# A minibinder against an Acholeplasmataceae transposase

A tyrosine stands out on a strand of the target, a transposase family protein from an Acholeplasmataceae bacterium. Around it lie a leucine, a histidine, a tryptophan and a rim of glutamates. All structures and binding effects here come from computation rather than experiment.

Target sequence, possibly a single domain: MEELVRKLFGGTAYLAHWFEREELVLELESVQKEAECPHCKQKSSRVHSRYKRKFADLPIKGHPTRVILHCRKFFCDNPSCNHKAFTESFDFIKPMESKTERLISEVLKVSGNNSSRKAKAILEEEGIKISKATICNLKNKNC

Starting binder, 76 residues: AVVLTPSQIKHLISFLKRLKRHGIIKKYRIRRLRNGRVRKVIVKTRKGKRVRVKRTPNSVYFRINNKIYEVPLRVA

Co-folded model of the target and the binder:
């Protein structure tokens, strides 16, 4: 499990996992020593606060997968920046998203050659539960 | 019969230290043989309960409540 996390979720470390019915739940923590302010691009290592992010990923070893990530906000210490704090970022998921980039990519790949109804059926066969409305929203957002 | 290398033991200790820092476990002890092989891994929860540590050829793992804590033993 730990090796897989290192490959899929850069900047994080494995803490635990468990199963809820057939769903794999991964619990991870951020191990990034610093983060870059998205507004001024200056780096900070001063932790403001801690919070959890919950999001979905592609199935792992045949299990639908949900992730609980312990993340941090950092202070922005740049006196020229109007923002006092910011959330740390990760390559595998965009801010405020509930799905990883690789999950979104699979949804878009399947929906690019199929109607949203057919794409939903195909994705469910792959172990990805997603509404037709969500597929449509992702297509519009990621043209 | 899985043998832990020095790097695997160091990795296991690093993981257990993280769990202790998070308050998931209270303390741990790793007993070794003369040849450096791991004889026993002892883990205690915050409530002082001893956790049953299991081994497979590829990992060491244990359960606290519904959560599984797993450390790989083999380097890919």
């Amino acid at each position: 499990m730990e090796e897989l996390v290192r490959k899929l979720f850069g900047g994080t470390a494995y803490l635990a996992h468990w199963f809820e019915r057939e769903e794999l739940v991964l619990e991870l923590e951020s191990v990034q020593k610093e983060a870059e302010c998205p507004h001024c691009k200056q780096k900070s290592s001063r932790v403001h606060s801690r919070y959890k992010r919950k999001f979905a990923d592609l199935p792992i070893k045949g299990h639908p997968t949900r992730v609980i990530l312990h993340c941090r906000k950092f202070f922005c210490d740049n006196p020229s920046c109007n923002h006092k704090a910011f959330t740390e970022s990760f390559d595998f998921i965009k801010p405020m998203e509930s799905k990883t980039e690789r999950l979104i990519s699979e949804v878009l790949k399947v929906s690019g050659n199929n109607s949203s109804r057919k794409a939903k059926a195909i994705l469910e066969e792959e172990g990805i539960k997603i509404s037709k409305a969500t597929i449509c929203n992702l297509k519009n957002k990621n043209c | 019969a899985v043998v832990l290398t020095p790097s695997q033991i160091k990795h296991l200790i690093s993981f257990l230290k993280r769990l202790k820092r998070h308050g998931i476990i209270k303390k741990y002890r790793i007993r070794r043989l003369r040849n450096g092989r791991v004889r026993k891994v002892i883990v205690k929860t915050r409530k002082g309960k001893r956790v049953r540590v299991k081994r497979t050829p590829n990992s060491v793992y244990f359960r606290i409540n519904n959560k599984i804590y797993e450390v790989p033993l083999r380097v890919a």

The binder's sixth strand, including K67 through E70, runs alongside the target's Y14 through W18. Its first helix brings F15, R18 and H22 toward the target's Y14, L15 and E29. Every mutation is in the binder, and each mutant is compared with the template, the best design so far.

## The strand and its neighbours

What do Y69W and E70M do in the strand?

Result: A large predicted loss. In the template, Y69 rests on the target's L15 and A16, while E70 lies against Y14 and H17 and hydrogen-bonds to Y14 through the backbone. The mutant has no reliable placement, and either mutation could be responsible.

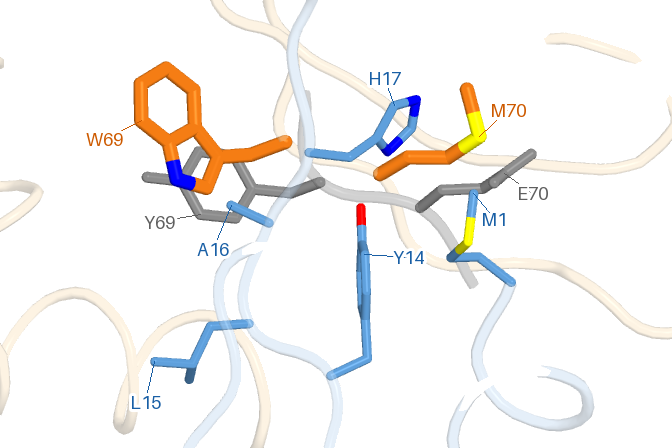
Y69W and E70M near target Y14, L15, A16 and H17, with old side chains gray, new ones orange and target residues blue. Here and below, any dashes link polar atoms that lie close in one sampled model; the text goes by what most predictions agree on, which may be fewer bonds.

How does the loop mutation N66D fare with I68V in the strand?

Result: Computed binding falls sharply, and the pose becomes uncertain. N66 only grazes the target's W18, whereas I68 packs against H17 and makes backbone hydrogen bonds with Y14 and H17. Added negative charge near an acidic surface, a smaller side chain, or both may hurt.

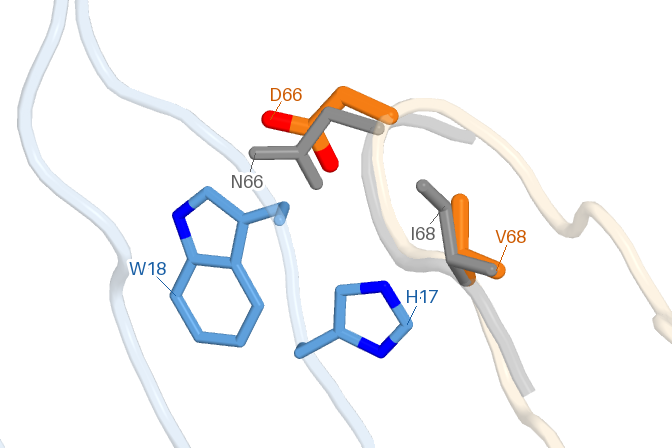
I68V and N66D beside target H17 and W18.

What about S14P in the helix with V71T in the strand?

Result: The mutant ranks better and becomes the template. Binder position 14 makes no lasting contact before or after, and position 71 still just brushes the target's E2. Binder H11 even loses its hydrogen bond to E2, and Y69 its packing on L15, so the contacts leave this gain unexplained.

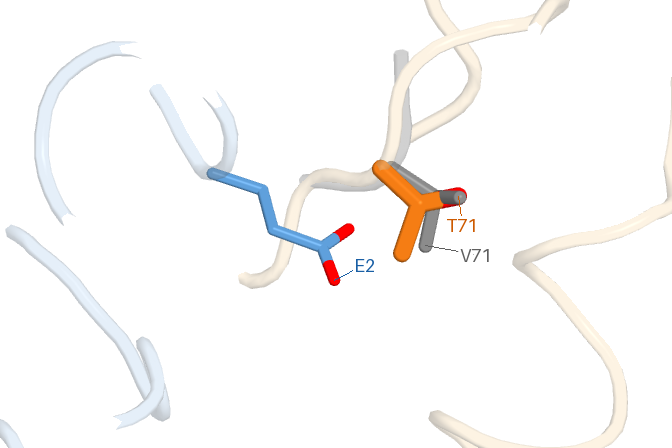
V71T beside target E2.

What follows from the strand mutations I68L and P72A?

Result: A much poorer predicted binder, with no dependable pose. Leucine moves the branch point of the side chain lying on the target's H17, while alanine removes the rigid ring lying on E2. Their effects cannot be separated.

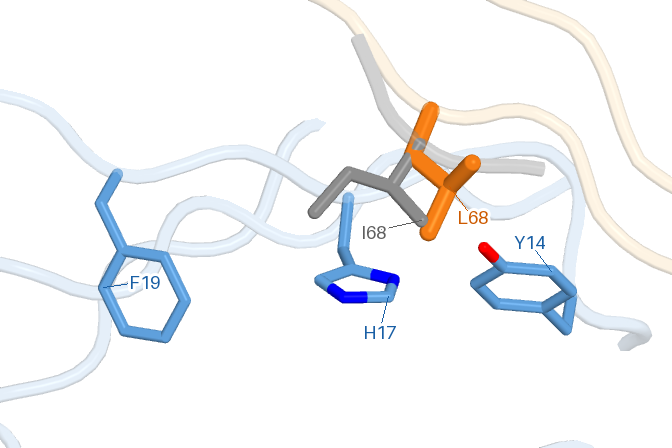
I68L near target Y14, H17 and F19.

## Around the target's Y14 and L15

How does the helix mutation H11A combine with Y69N?

Result: The modelled interaction gets much weaker. Position 11 has no stable contact either way. Y69 packs on the target's A16, but the small, polar asparagine only skims Y14, L15 and A16. Binder R18 also loses its bond to Y14, and new contacts elsewhere do not compensate. Losing the ring is a plausible cause, though not an isolated one.

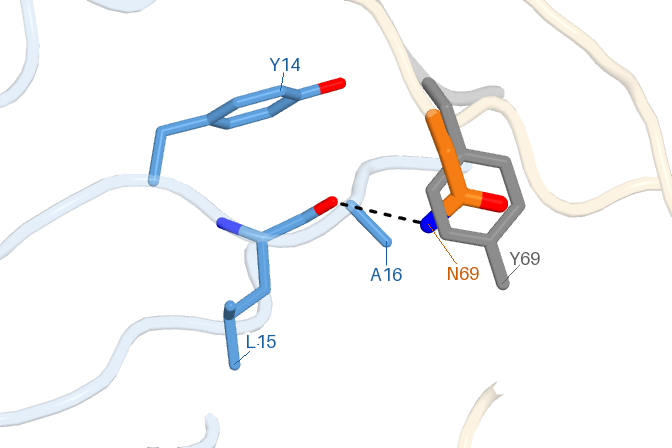
Y69N near target Y14, L15 and A16.

What happens with R18N and E70A?

Result: The mutant ranks far worse and cannot be placed confidently. R18 forms a salt bridge with the target's E29 and a hydrogen bond to Y14's backbone, a span that short, neutral asparagine probably cannot cover. Alanine also trims away the side chain lying on Y14 and H17, so both mutations are suspects.

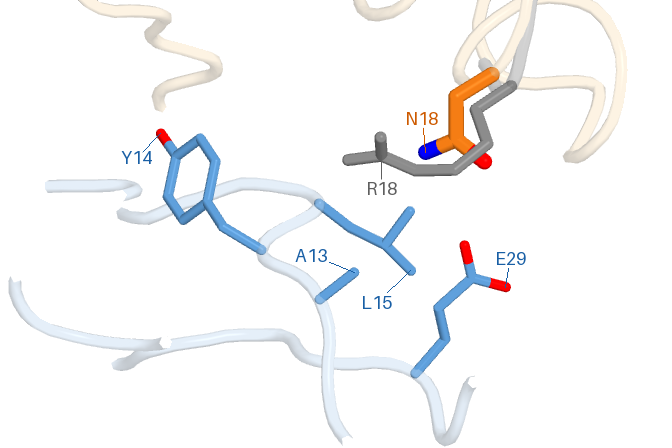
R18N, overlaid on the template's pose, near target Y14, L15 and E29.

What does F15W do in the helix?

Result: Computed binding goes down steeply. F15 sits against the target's Y14 and L15, while the tryptophan mutant finds no convincing pose. The space seems to suit a single aromatic ring but not a fused pair.

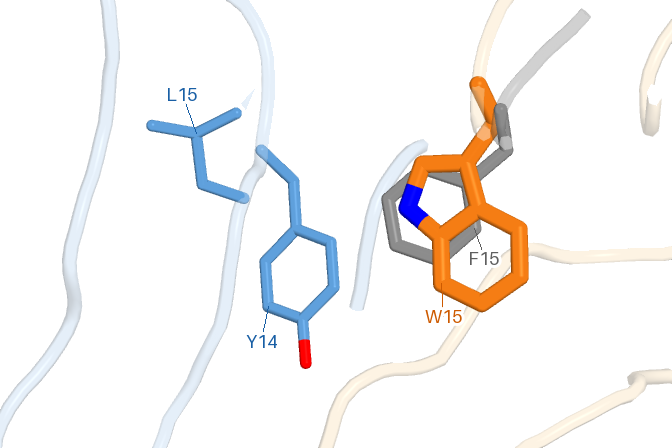
F15W beside target Y14 and L15.

How does I68Q compare?

Result: A predicted loss. Glutamine keeps the backbone bonds to the target's Y14 and H17 and the packing on H17, so no missing contact explains it. Isoleucine's nonpolar shape may fit H17 better or hold the strand more firmly.

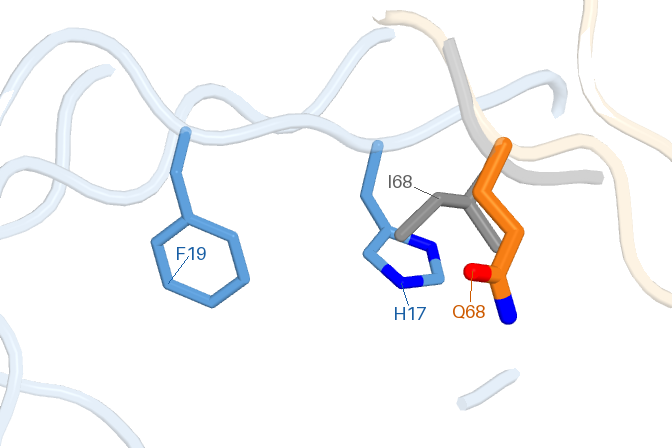
I68Q beside target H17 and F19.

What is the effect of L19F in the helix?

Result: The modelled interaction weakens greatly, leaving the pose in doubt. L19 makes only glancing contact with the target's L15. A rigid ring here may crowd the interface or disturb the binder's own packing.

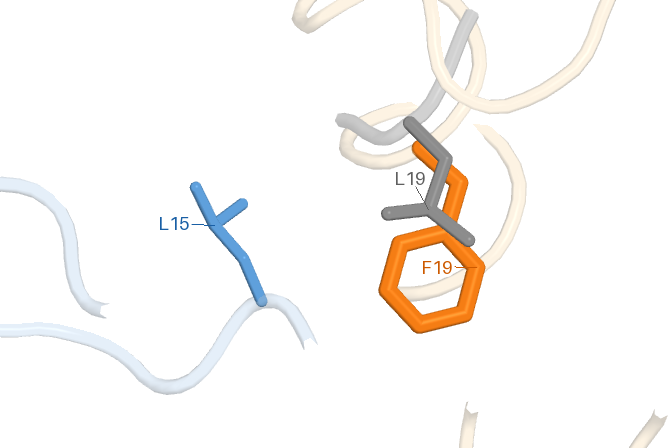
L19F, overlaid on the template's pose, beside target L15.

## Along the target's H17 and W18

What does N66K do in the loop?

Result: This is a better predicted binder, and it takes over as template. Like asparagine, lysine packs on the target's W18, but its long, positive side chain also forms a salt bridge with E20, the likely source of the gain. Binder K67 now rests on A16, and Y69 regains L15.

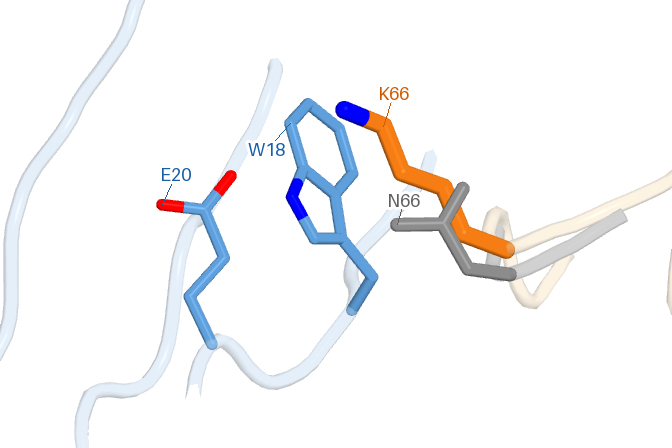
N66K beside target W18 and E20.

How do K66F and E70W fare together?

Result: A large predicted loss. Phenylalanine stays on the target's W18 but gives up the salt bridge to E20. Tryptophan keeps the backbone bond to Y14, yet trades packing on H17 for M1, E2 and Y14. Binder Y69 also slips off L15.

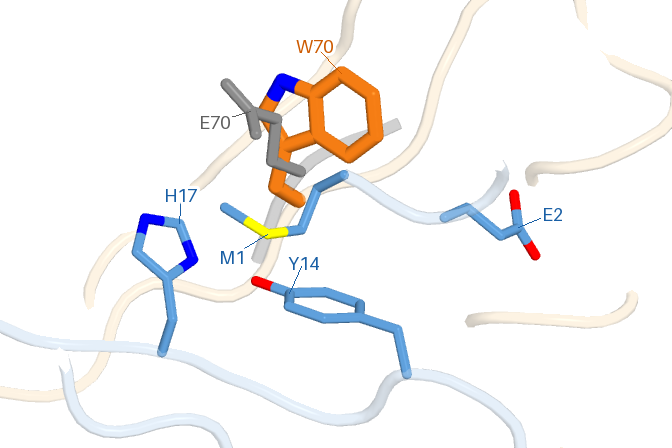
E70W in the double mutant, near target M1, E2, Y14 and H17.

And E70W alone?

Result: It ranks far worse, so this mutation suffices for a large loss. Tryptophan leans on the target's M1 and Y14, without glutamate's packing on H17 or the backbone bond to Y14. Binder K67 loses A16, suggesting that the bulky ring unsettles the strand.

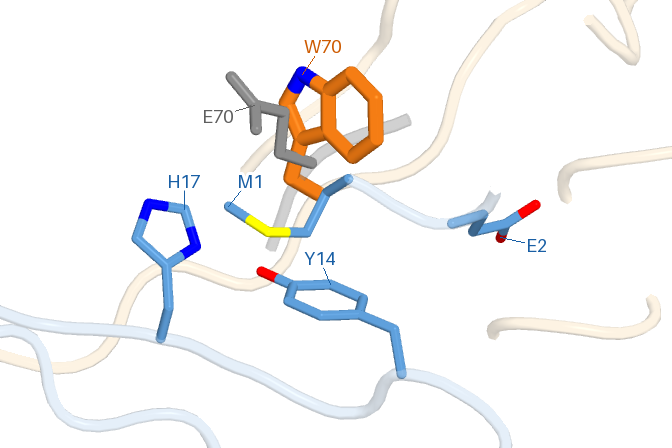
E70W near target M1, E2, Y14 and H17.

What about E70Q?

Result: Computed binding goes down, although glutamine preserves the backbone bond to the target's Y14 and the packing on H17. The contacts offer no explanation. Since the two side chains are nearly the same shape, glutamate's charge may matter.

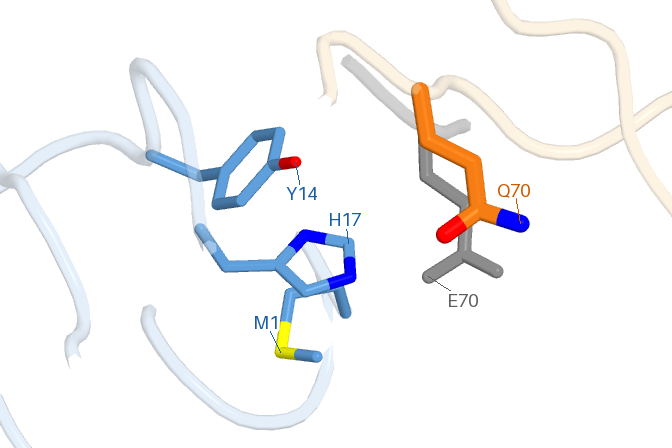
E70Q near target M1, Y14 and H17.

## The acidic rim and the surface within it

What do R18Q and K66V do together?

Result: The modelled interaction is far weaker, with no trustworthy pose. In the template, R18 pairs with the target's E2 and E29, and K66 with E20. Neither replacement can form a salt bridge, which probably matters, though each one's share is unknown.

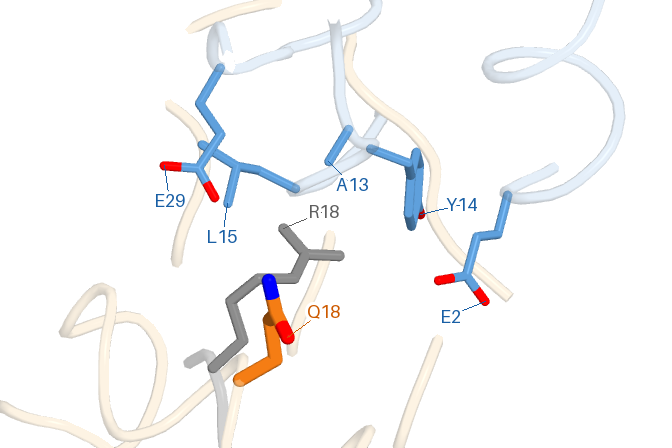
R18Q, overlaid on the template's pose, near target E2, Y14 and E29.

How does L19M fare with K66H?

Result: A much poorer predicted binder. Histidine keeps the target's W18 but not the salt bridge to E20, and methionine loses leucine's light touch on L15. Binder F15 comes off Y14 and L15, and R18 loses its bond to Y14, suggesting that the helix shifts. Either mutation may contribute.

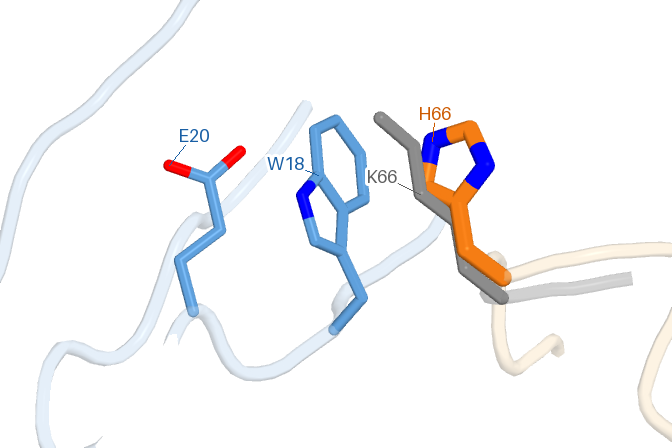
K66H beside target W18 and E20.

What happens with I68R?

Result: Computed binding drops heavily, and no pose is well supported. A long, charged side chain replaces the compact one on the target's H17. As with glutamine, this suggests a preference for isoleucine's nonpolar shape.

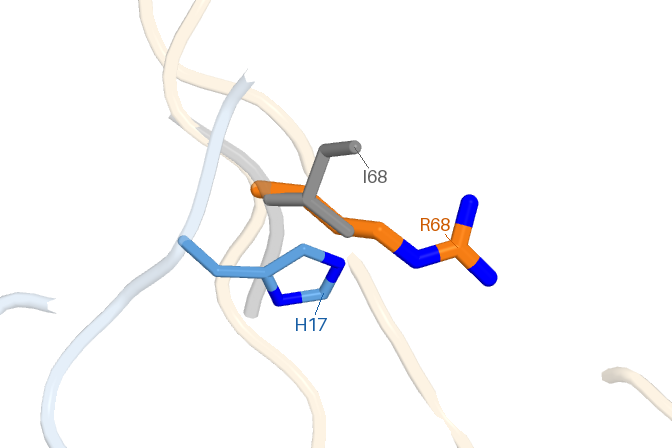
I68R beside target H17.

What follows from H22Y in the helix with Y69V?

Result: The mutant ranks far worse. Y22 retains histidine's hydrogen bond and packing with the target's E29, and also reaches the target's L15 and H70. Valine keeps A16 but loses L15, and binder E70 leaves H17. The helix's extra contacts may not offset a poorer strand fit, but neither mutation is isolated.

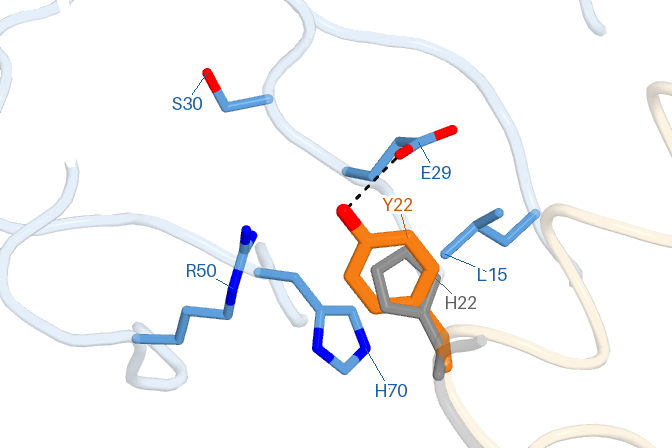
H22Y near target L15, E29 and H70, with the old binder overlaid on the new pose.

What does H22N do?

Result: A predicted loss. Asparagine still hydrogen-bonds to the target's E29 but no longer packs against it, and binder E70 loses H17. A new salt bridge from binder R21 to E29 does not compensate, so histidine's ring seems to offer more than a hydrogen bond.

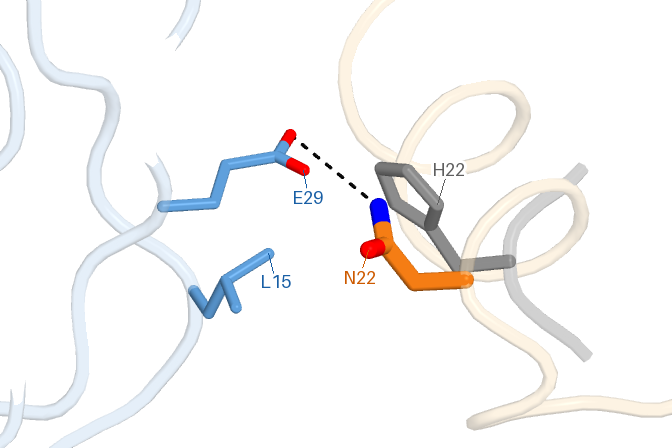
H22N beside target L15 and E29.

## What this target wants

The best design carries S14P, V71T and N66K. It ranks far better than the start, and its interface is predicted with confidence.

Final sequence: AVVLTPSQIKHLIPFLKRLKRHGIIKKYRIRRLRNGRVRKVIVKTRKGKRVRVKRTPNSVYFRINKKIYETPLRVA

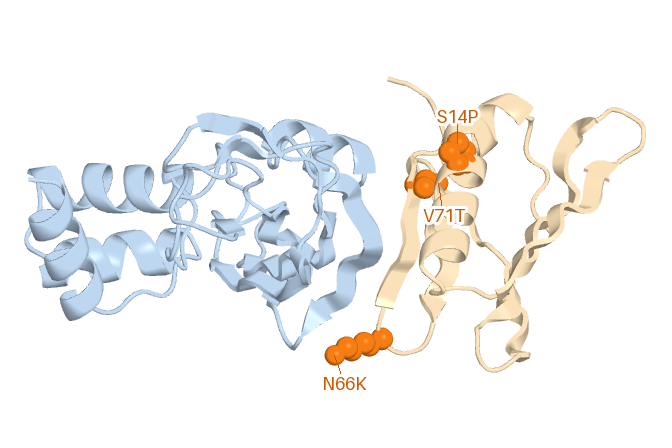
The final complex, with the target pale blue, the binder pale orange, and side chains that differ from the start as orange spheres.

The predictions favor a binder strand hydrogen-bonded along the target's Y14 and H17. It carries nonpolar isoleucine at 68 and glutamate at 70, both against H17, and tyrosine at 69 over L15 and A16, although position 69 is never varied alone. From the helix, phenylalanine at 15 covers Y14 and L15, with leucine beside it at 19.

At the rim, they favor long, positive side chains: binder K66 for the target's E20, K67 for E27, and R18 for E2 and E29. Both lysines also lie on W18, and the case for K66 is the most direct. Histidine at 22 both bonds to and packs against E29.

The predictions argue against larger rings at binder positions 15, 19 and 70, polar or charged residues at 68, neutralizing 70 and shrinking 22. Mutants that remove the positive charge at 18 or 66 also rank far worse, though always alongside another mutation.